Interviewer: The target is the mRNA interferase RelE/StbE from Nocardiopsaceae: MTDQAYAVRFDAPAAKQVGKLDKPVQRRVLDKAHALAKDPRPPGCVQIKGAVDLWRVRVGDYRIVYTIRDGELLVLVLSVAHRGEVYRNL

The starting nanobody, numbered sequentially, is: EVQLVESGGGVVQPGGSLRLSCAASGFTIIIYDMYWYRQAAGIERELIASISTSGTTKYVDSVKGRFTISRDNSENTMYLQMNSLRAEDTGLYYCTALLIIREGGVIDLISYWGQGTLVTVSS

Computed backbone of the complex, before any changes:
Amino acid sequence: MTDQAYAVRFDAPAAKQVGKLDKPVQRRVLDKAHALAKDPRPPGCVQIKGAVDLWRVRVGDYRIVYTIRDGELLVLVLSVAHRGEVYRNL
Amino acid sequence: EVQLVESGGGVVQPGGSLRLSCAASGFTIIIYDMYWYRQAAGIERELIASISTSGTTKYVDSVKGRFTISRDNSENTMYLQMNSLRAEDTGLYYCTALLIIREGGVIDLISYWGQGTLVTVSS
Repeated sequence: MTDQAYAVRFDAPAAKQVGKLDKPVQRRVLDKAHALAKDPRPPGCVQIKGAVDLWRVRVGDYRIVYTIRDGELLVLVLSVAHRGEVYRNL
Repeated sequence: EVQLVESGGGVVQPGGSLRLSCAASGFTIIIYDMYWYRQAAGIERELIASISTSGTTKYVDSVKGRFTISRDNSENTMYLQMNSLRAEDTGLYYCTALLIIREGGVIDLISYWGQGTLVTVSS
């Protein structure tokens, strides 16, 4: 039986945010995204109130904000930011 | 058809050894970083070992010195040698493959995950 994982894409703003992180933090963020490919709604994820298909997970003091397109098997990461800044540009 | 298939799991006494295999088909592992995760019942999956395309290995502290990850690109297979097994090592062991593509101002992850192989360490 074939196991299908989601593709994960960081859009241009999110990719830029990742590029500004210290290398150890970048690795932790990318590892978390790899796990989202298997399970886009993992334990500890939060659906953001008032937004359709907008989700958040934690990586230390950082948050990954993403949307899930089940029909396309796609996780689209929209923001990677420190917990105090995560909603400023959404 | 792309698959990662784990094998080699089973029941073993504390102090025993197991060798897990992860056979890939439908793609070649040579350009992928490869990982082992494990999941105990009711707990989030945890990364326990990784091996890069260049052969660089990393381990979490709880398995260092006991587990050895390796890859054989010619066999399209990754391995996990598990020695000195403890009850806390019990869980479902997943192999995974990851390719990160940084082009056009975006980051794309190509991820493959196996179904897992069960390891039970009990007396």

All structures and binding effects here are predicted by a model, not measured in experiments.

What happens with L98→G and L109→Y in the binder's CDR3?

Designer: L98 rests against target H34, while L109 forms a backbone hydrogen bond with target V8 and nestles among V8, F10, A33 and H34. The mutant is far inferior by the score and has no reliable pose. Glycine may remove packing, or tyrosine may crowd the site.

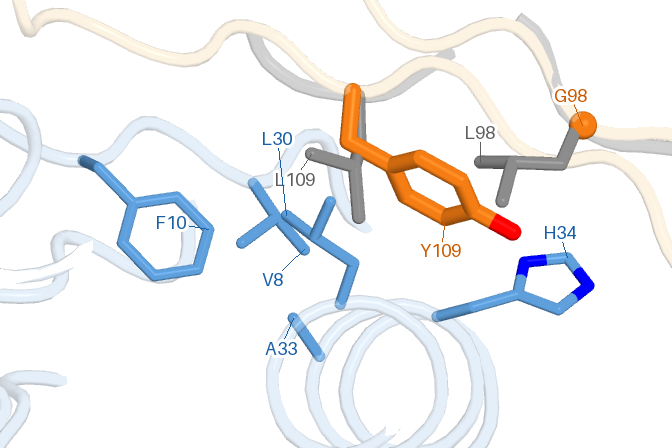
L98→G and L109→Y on the earlier pose near target V8, F10 and H34, with old side chains gray, new ones orange and target residues blue. These views use one predicted model apiece and draw its polar contacts as dashes; the text follows the consensus of the predictions, so the two can differ.

Interviewer: What about V106→I with I107→D?

Designer: In the same loop, V106 touches target D11. I107 pairs its backbone with target F10 and contacts F10, A15 and V18. The predicted effect is strongly negative, and the binder cannot be placed confidently. A charge on that nonpolar patch is a plausible cause, though the substitutions are not separated.

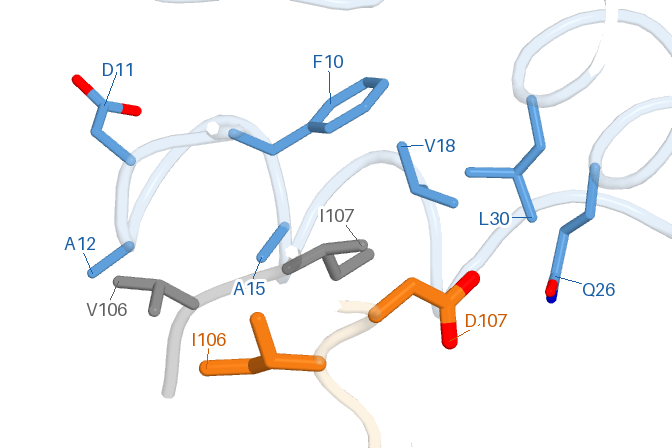
V106→I and I107→D on the earlier pose, near target F10, D11, A15 and V18.

Interviewer: And I107→L alone?

Designer: This alters the same contact with target F10, A15 and V18. It is predicted to impair binding, so the start remains the running best. The pose is uncertain, but since leucine is equally large and also nonpolar, isoleucine's branching probably matters.

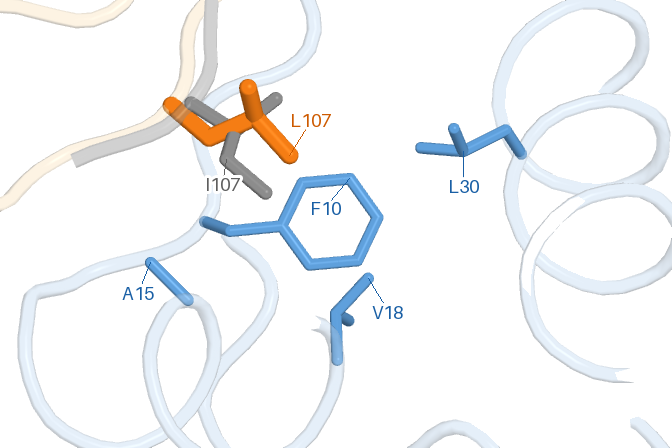
I107→L beside target F10, A15, V18 and L30.

Interviewer: How do Y35→N and K58→R fare?

Designer: Y35 in CDR1 lies against target H34, and K58 in CDR2 sits near the like charge of target R27. This mutant is expected to be a much stronger binder and becomes the running best. N35 only grazes H34. R58 touches R27, still a like charge, and gains a salt bridge to target D31. In the binder's framework, Y37 now hydrogen-bonds to D31's backbone, and L47 contacts D31 too. The smaller residue, the salt bridge or both may let this target helix settle closer.

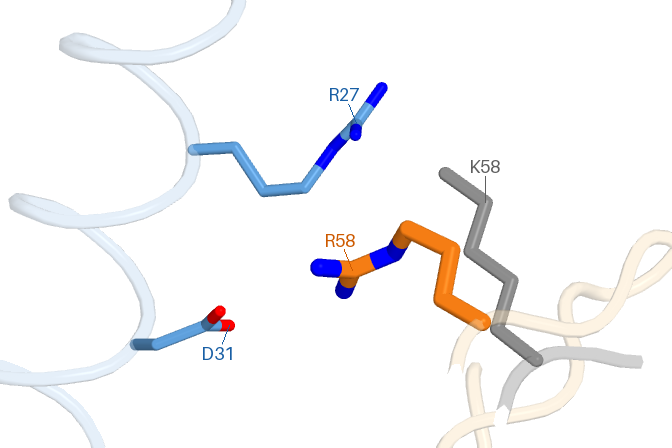
K58→R with target R27 and D31.

Interviewer: What comes of R58→E with Y112→M?

Designer: R58 has those contacts with target R27 and D31, while Y112 in CDR3 just brushes target H34. The pair is superior by the score and is carried forward. E58 forms a salt bridge with R27, and M112 remains peripheral. Turning repulsion into attraction is the likely reason, although methionine could contribute.

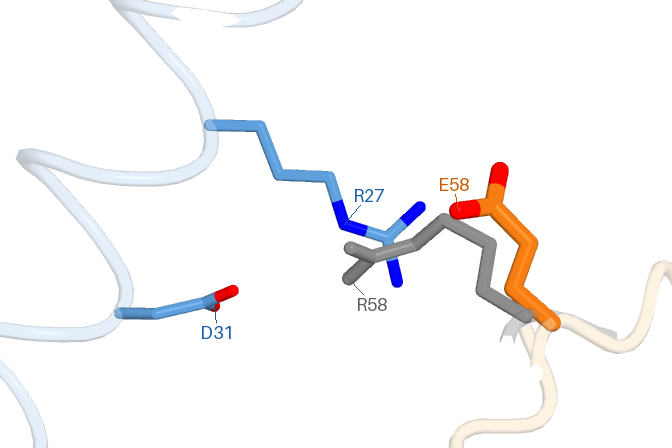
R58→E with target R27 and D31.

Interviewer: And E58→G with V106→T?

Designer: E58 pairs with target R27, and V106 meets target D11. The predicted effect is negative. T106 keeps its contact and binder E44 gains one with target P42, but G58 has no lasting partner. The missing salt bridge may explain the difference.

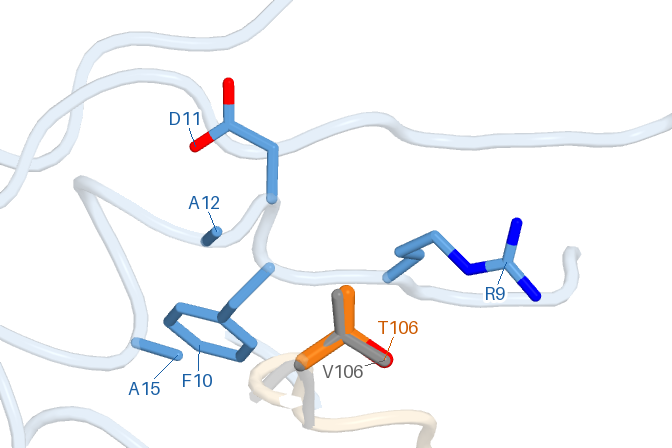
V106→T near target R9, F10 and D11.

Interviewer: What do A97→L and D108→F do?

Designer: Both lie in CDR3, where A97 scarcely reaches target H34 and D108 lies against target R9 in a salt bridge. Together they are predicted to impair binding greatly, leaving no dependable pose. Phenylalanine cannot keep the charge pair, but added bulk at 97 could also be responsible.

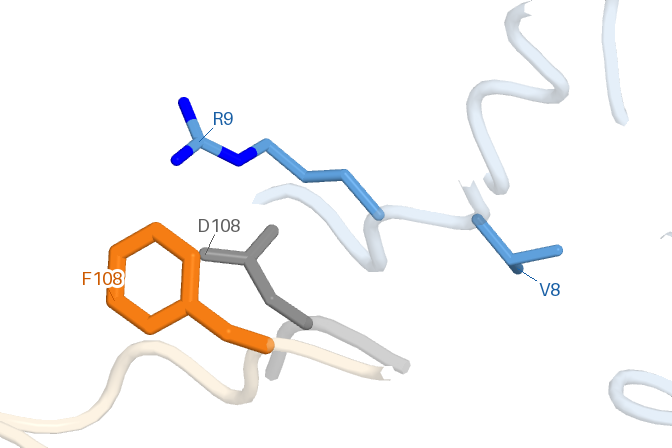
D108→F on the earlier pose, beside target V8 and R9.

Interviewer: How about L109→M with S111→T?

Designer: L109 sits among target V8, F10, A33 and H34, and S111, also in CDR3, hydrogen-bonds to H34. The mutant is far inferior by the score. M109 retains leucine's contacts and adds target L30, and binder E44 reaches target P42. T111 touches target H34 and A37 but loses the hydrogen bond. The extra contacts may not repay that loss or the cost of ordering a flexible methionine.

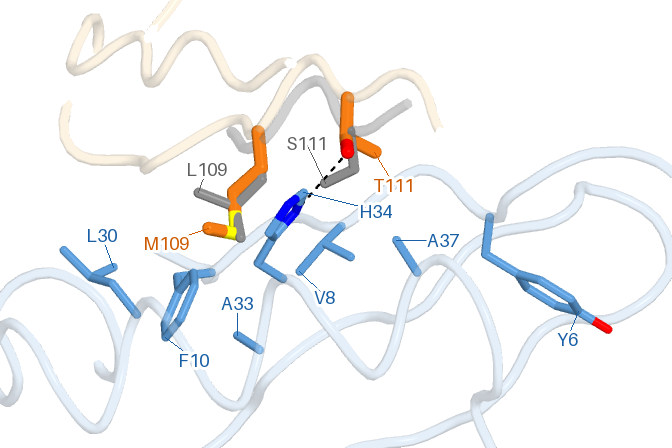
L109→M and S111→T among target V8, F10, L30, H34 and A37.

Interviewer: What happens with E58→D and V106→D?

Designer: The old residues bridge to target R27 and touch target D11, respectively. A much weaker binder is expected. D58 makes no stable contact, probably because it is too short. D106 gains a hydrogen bond to the backbone of target A12 but stays against D11, where the two acids may repel.

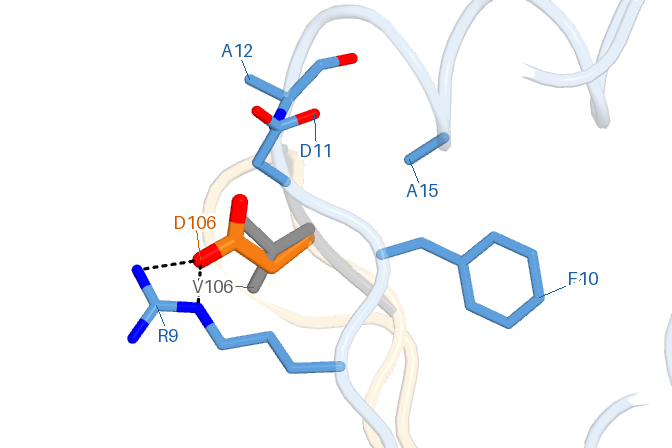
V106→D near target R9, D11 and A12.

Interviewer: And E58→Y with M112→Y?

Designer: E58 supplies the salt bridge to target R27, while M112 hardly meets target H34. By the score, this pair is inferior to the running best. Y58 leans on R27, and Y112 makes as little contact as methionine. Packing against that arginine seems a poor replacement for an opposite charge.

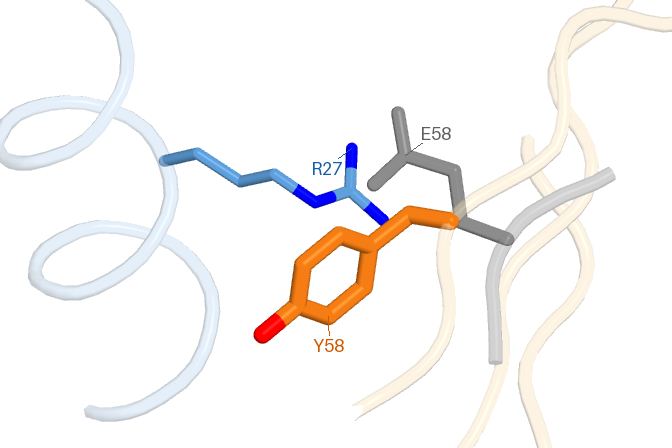
E58→Y beside target R27.

Interviewer: What does A97→Y do by itself?

Designer: A97 has only a glancing contact with target H34. The predicted effect is large and negative, with no trustworthy pose. In a nanobody this side chain usually points inward, so a large ring may disturb the base of CDR3.

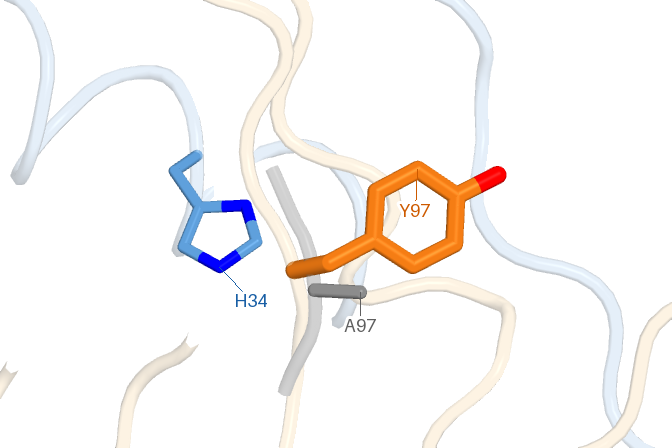
A97→Y on the earlier pose, with target H34.

Interviewer: And I31→S?

Designer: I31 is in CDR1 and has no consistent contact with the target. The substitution is predicted to improve binding and joins the running best. S31 has no such contact either, so the contacts do not explain the gain.

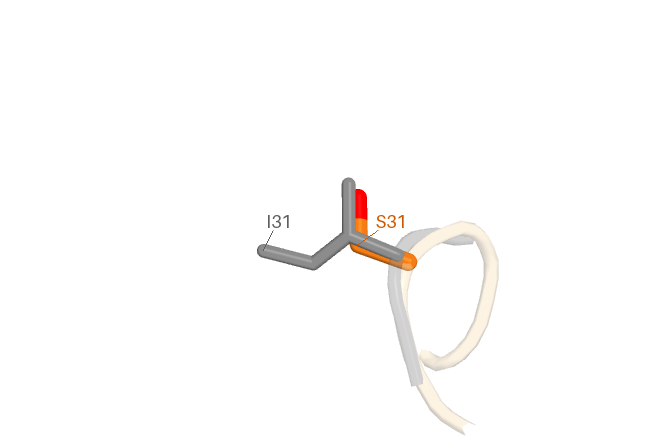
I31→S, with no target residue close enough to draw.

Interviewer: How does T96→A fare?

Designer: T96, at the start of CDR3, both touches and hydrogen-bonds to target H34. The mutant is expected to be a weaker binder. Alanine barely reaches the histidine and has no hydroxyl, suggesting that threonine's bond, packing or both are useful.

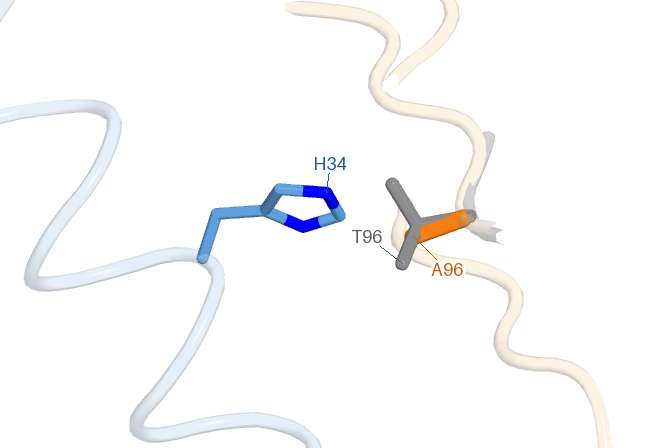
T96→A beside target H34.

Interviewer: What about N35→Y with I107→L?

Designer: N35 skims target H34, and I107 covers target F10, A15 and V18. The combination is far inferior by the score, and its pose is unresolved. Leucine is already unfavorable alone in the starting design. Restoring tyrosine may add crowding, but its share is unclear.

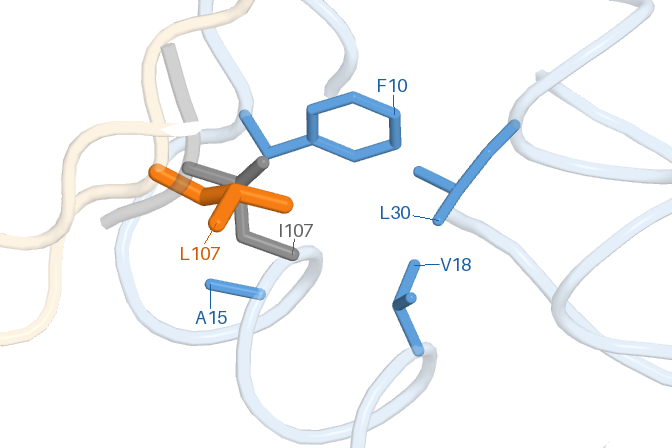
I107→L with target F10, A15, V18 and L30.

Interviewer: And A97→Q with L98→H?

Designer: A97 is at the edge of target H34, while L98 presses against it. These substitutions are predicted to impair binding severely, and no convincing pose emerges. Bulk at 97, a polar ring replacing leucine, or both could be the cause.

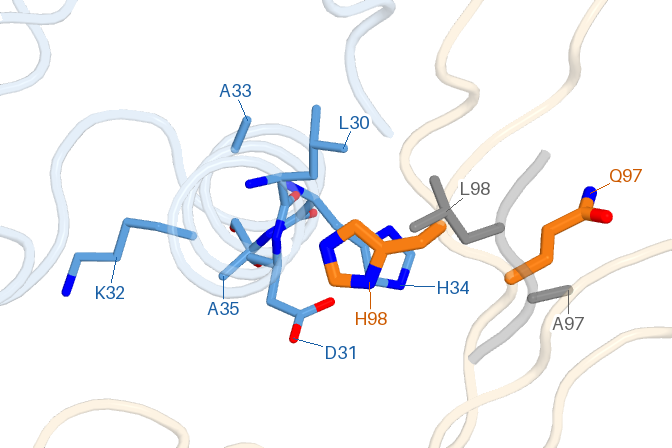
A97→Q and L98→H on the earlier pose, beside target L30 through A35.

Interviewer: What follows from G105→P and V106→W?

Designer: G105 in CDR3 lightly brushes target D11, A12 and A15, and V106 rests on D11. The predicted effect is strongly negative. The binder adopts a different pose, with W106 against target R9, D11 and L76 and no steady partner for P105. Proline's rigidity or tryptophan's size may be incompatible with the earlier arrangement.

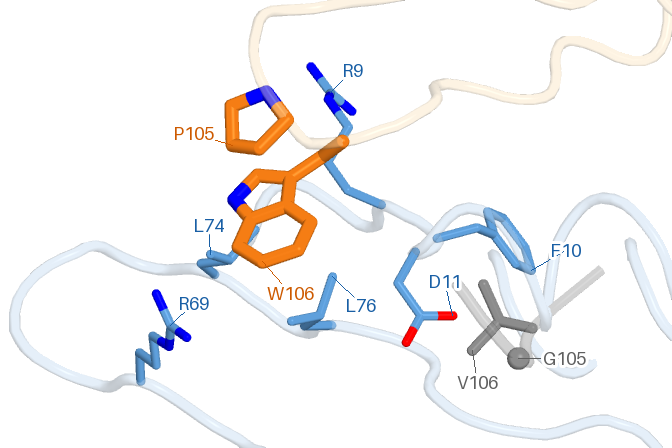
G105→P and V106→W near target R9, D11 and L76, with the old binder laid onto the new pose.

Interviewer: And A97→L alone?

Designer: Again, the alanine makes minimal contact with target H34. This mutant is expected to be a far weaker binder. The pose shifts, and L97 has no persistent target contact. Binder Y37 loses its hydrogen bond to target D31 and its contact with H34, while binder E44 loses its salt bridge to target K32. Bulk here seems to disrupt the interface indirectly, consistent with the tyrosine and glutamine mutants.

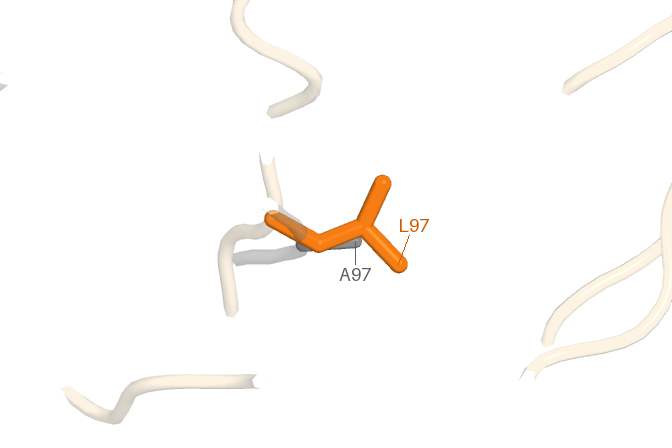
A97→L with the old binder laid onto the new pose and no target residue close enough to draw.

Interviewer: Which design is best overall?

Designer: The one carrying I31→S, Y35→N, K58→E and Y112→M. It is far superior to the start by the score, and its predicted interface is confident: EVQLVESGGGVVQPGGSLRLSCAASGFTIISYDMNWYRQAAGIERELIASISTSGTTEYVDSVKGRFTISRDNSENTMYLQMNSLRAEDTGLYYCTALLIIREGGVIDLISMWGQGTLVTVSS

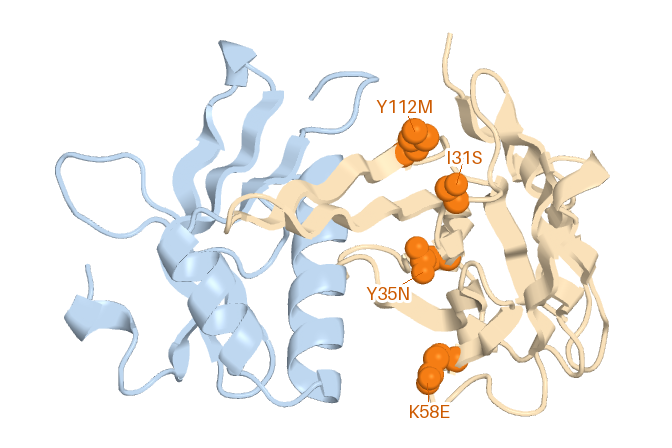
The whole final complex, with the target pale blue, the binder pale orange and side chains that differ from the start as orange spheres.

Interviewer: What does this target want from a binder?

Designer: The predictions favor a CDR3 that pairs with the target's strand, with binder I107 and L109 bonding to the backbones of target F10 and V8. Their nonpolar side chains cover the neighboring surface, and isoleucine is preferred to leucine at 107. Alongside them, binder D108 offers an acid to target R9, and the compact V106 meets target D11.

On the helix, target H34 is the hub. It takes hydrogen bonds from binder T96 and S111 and packing from Y37, L98 and W113. The binder's framework adds L47 against target D31 and salt bridges from E44 and R45 to target K32 and D39.

The predictions also favor binder S31, for unclear reasons, and N35 and E58, each supported only by paired substitutions. Glutamate can reach target R27, although that bridge is not among the final model's contacts. They argue against enlarging binder A97 or removing the hydrogen bonds to target H34 and, less specifically, against acids at binder positions 106 and 107, replacing L98 or L109, and a stiff, bulky pair at 105 and 106.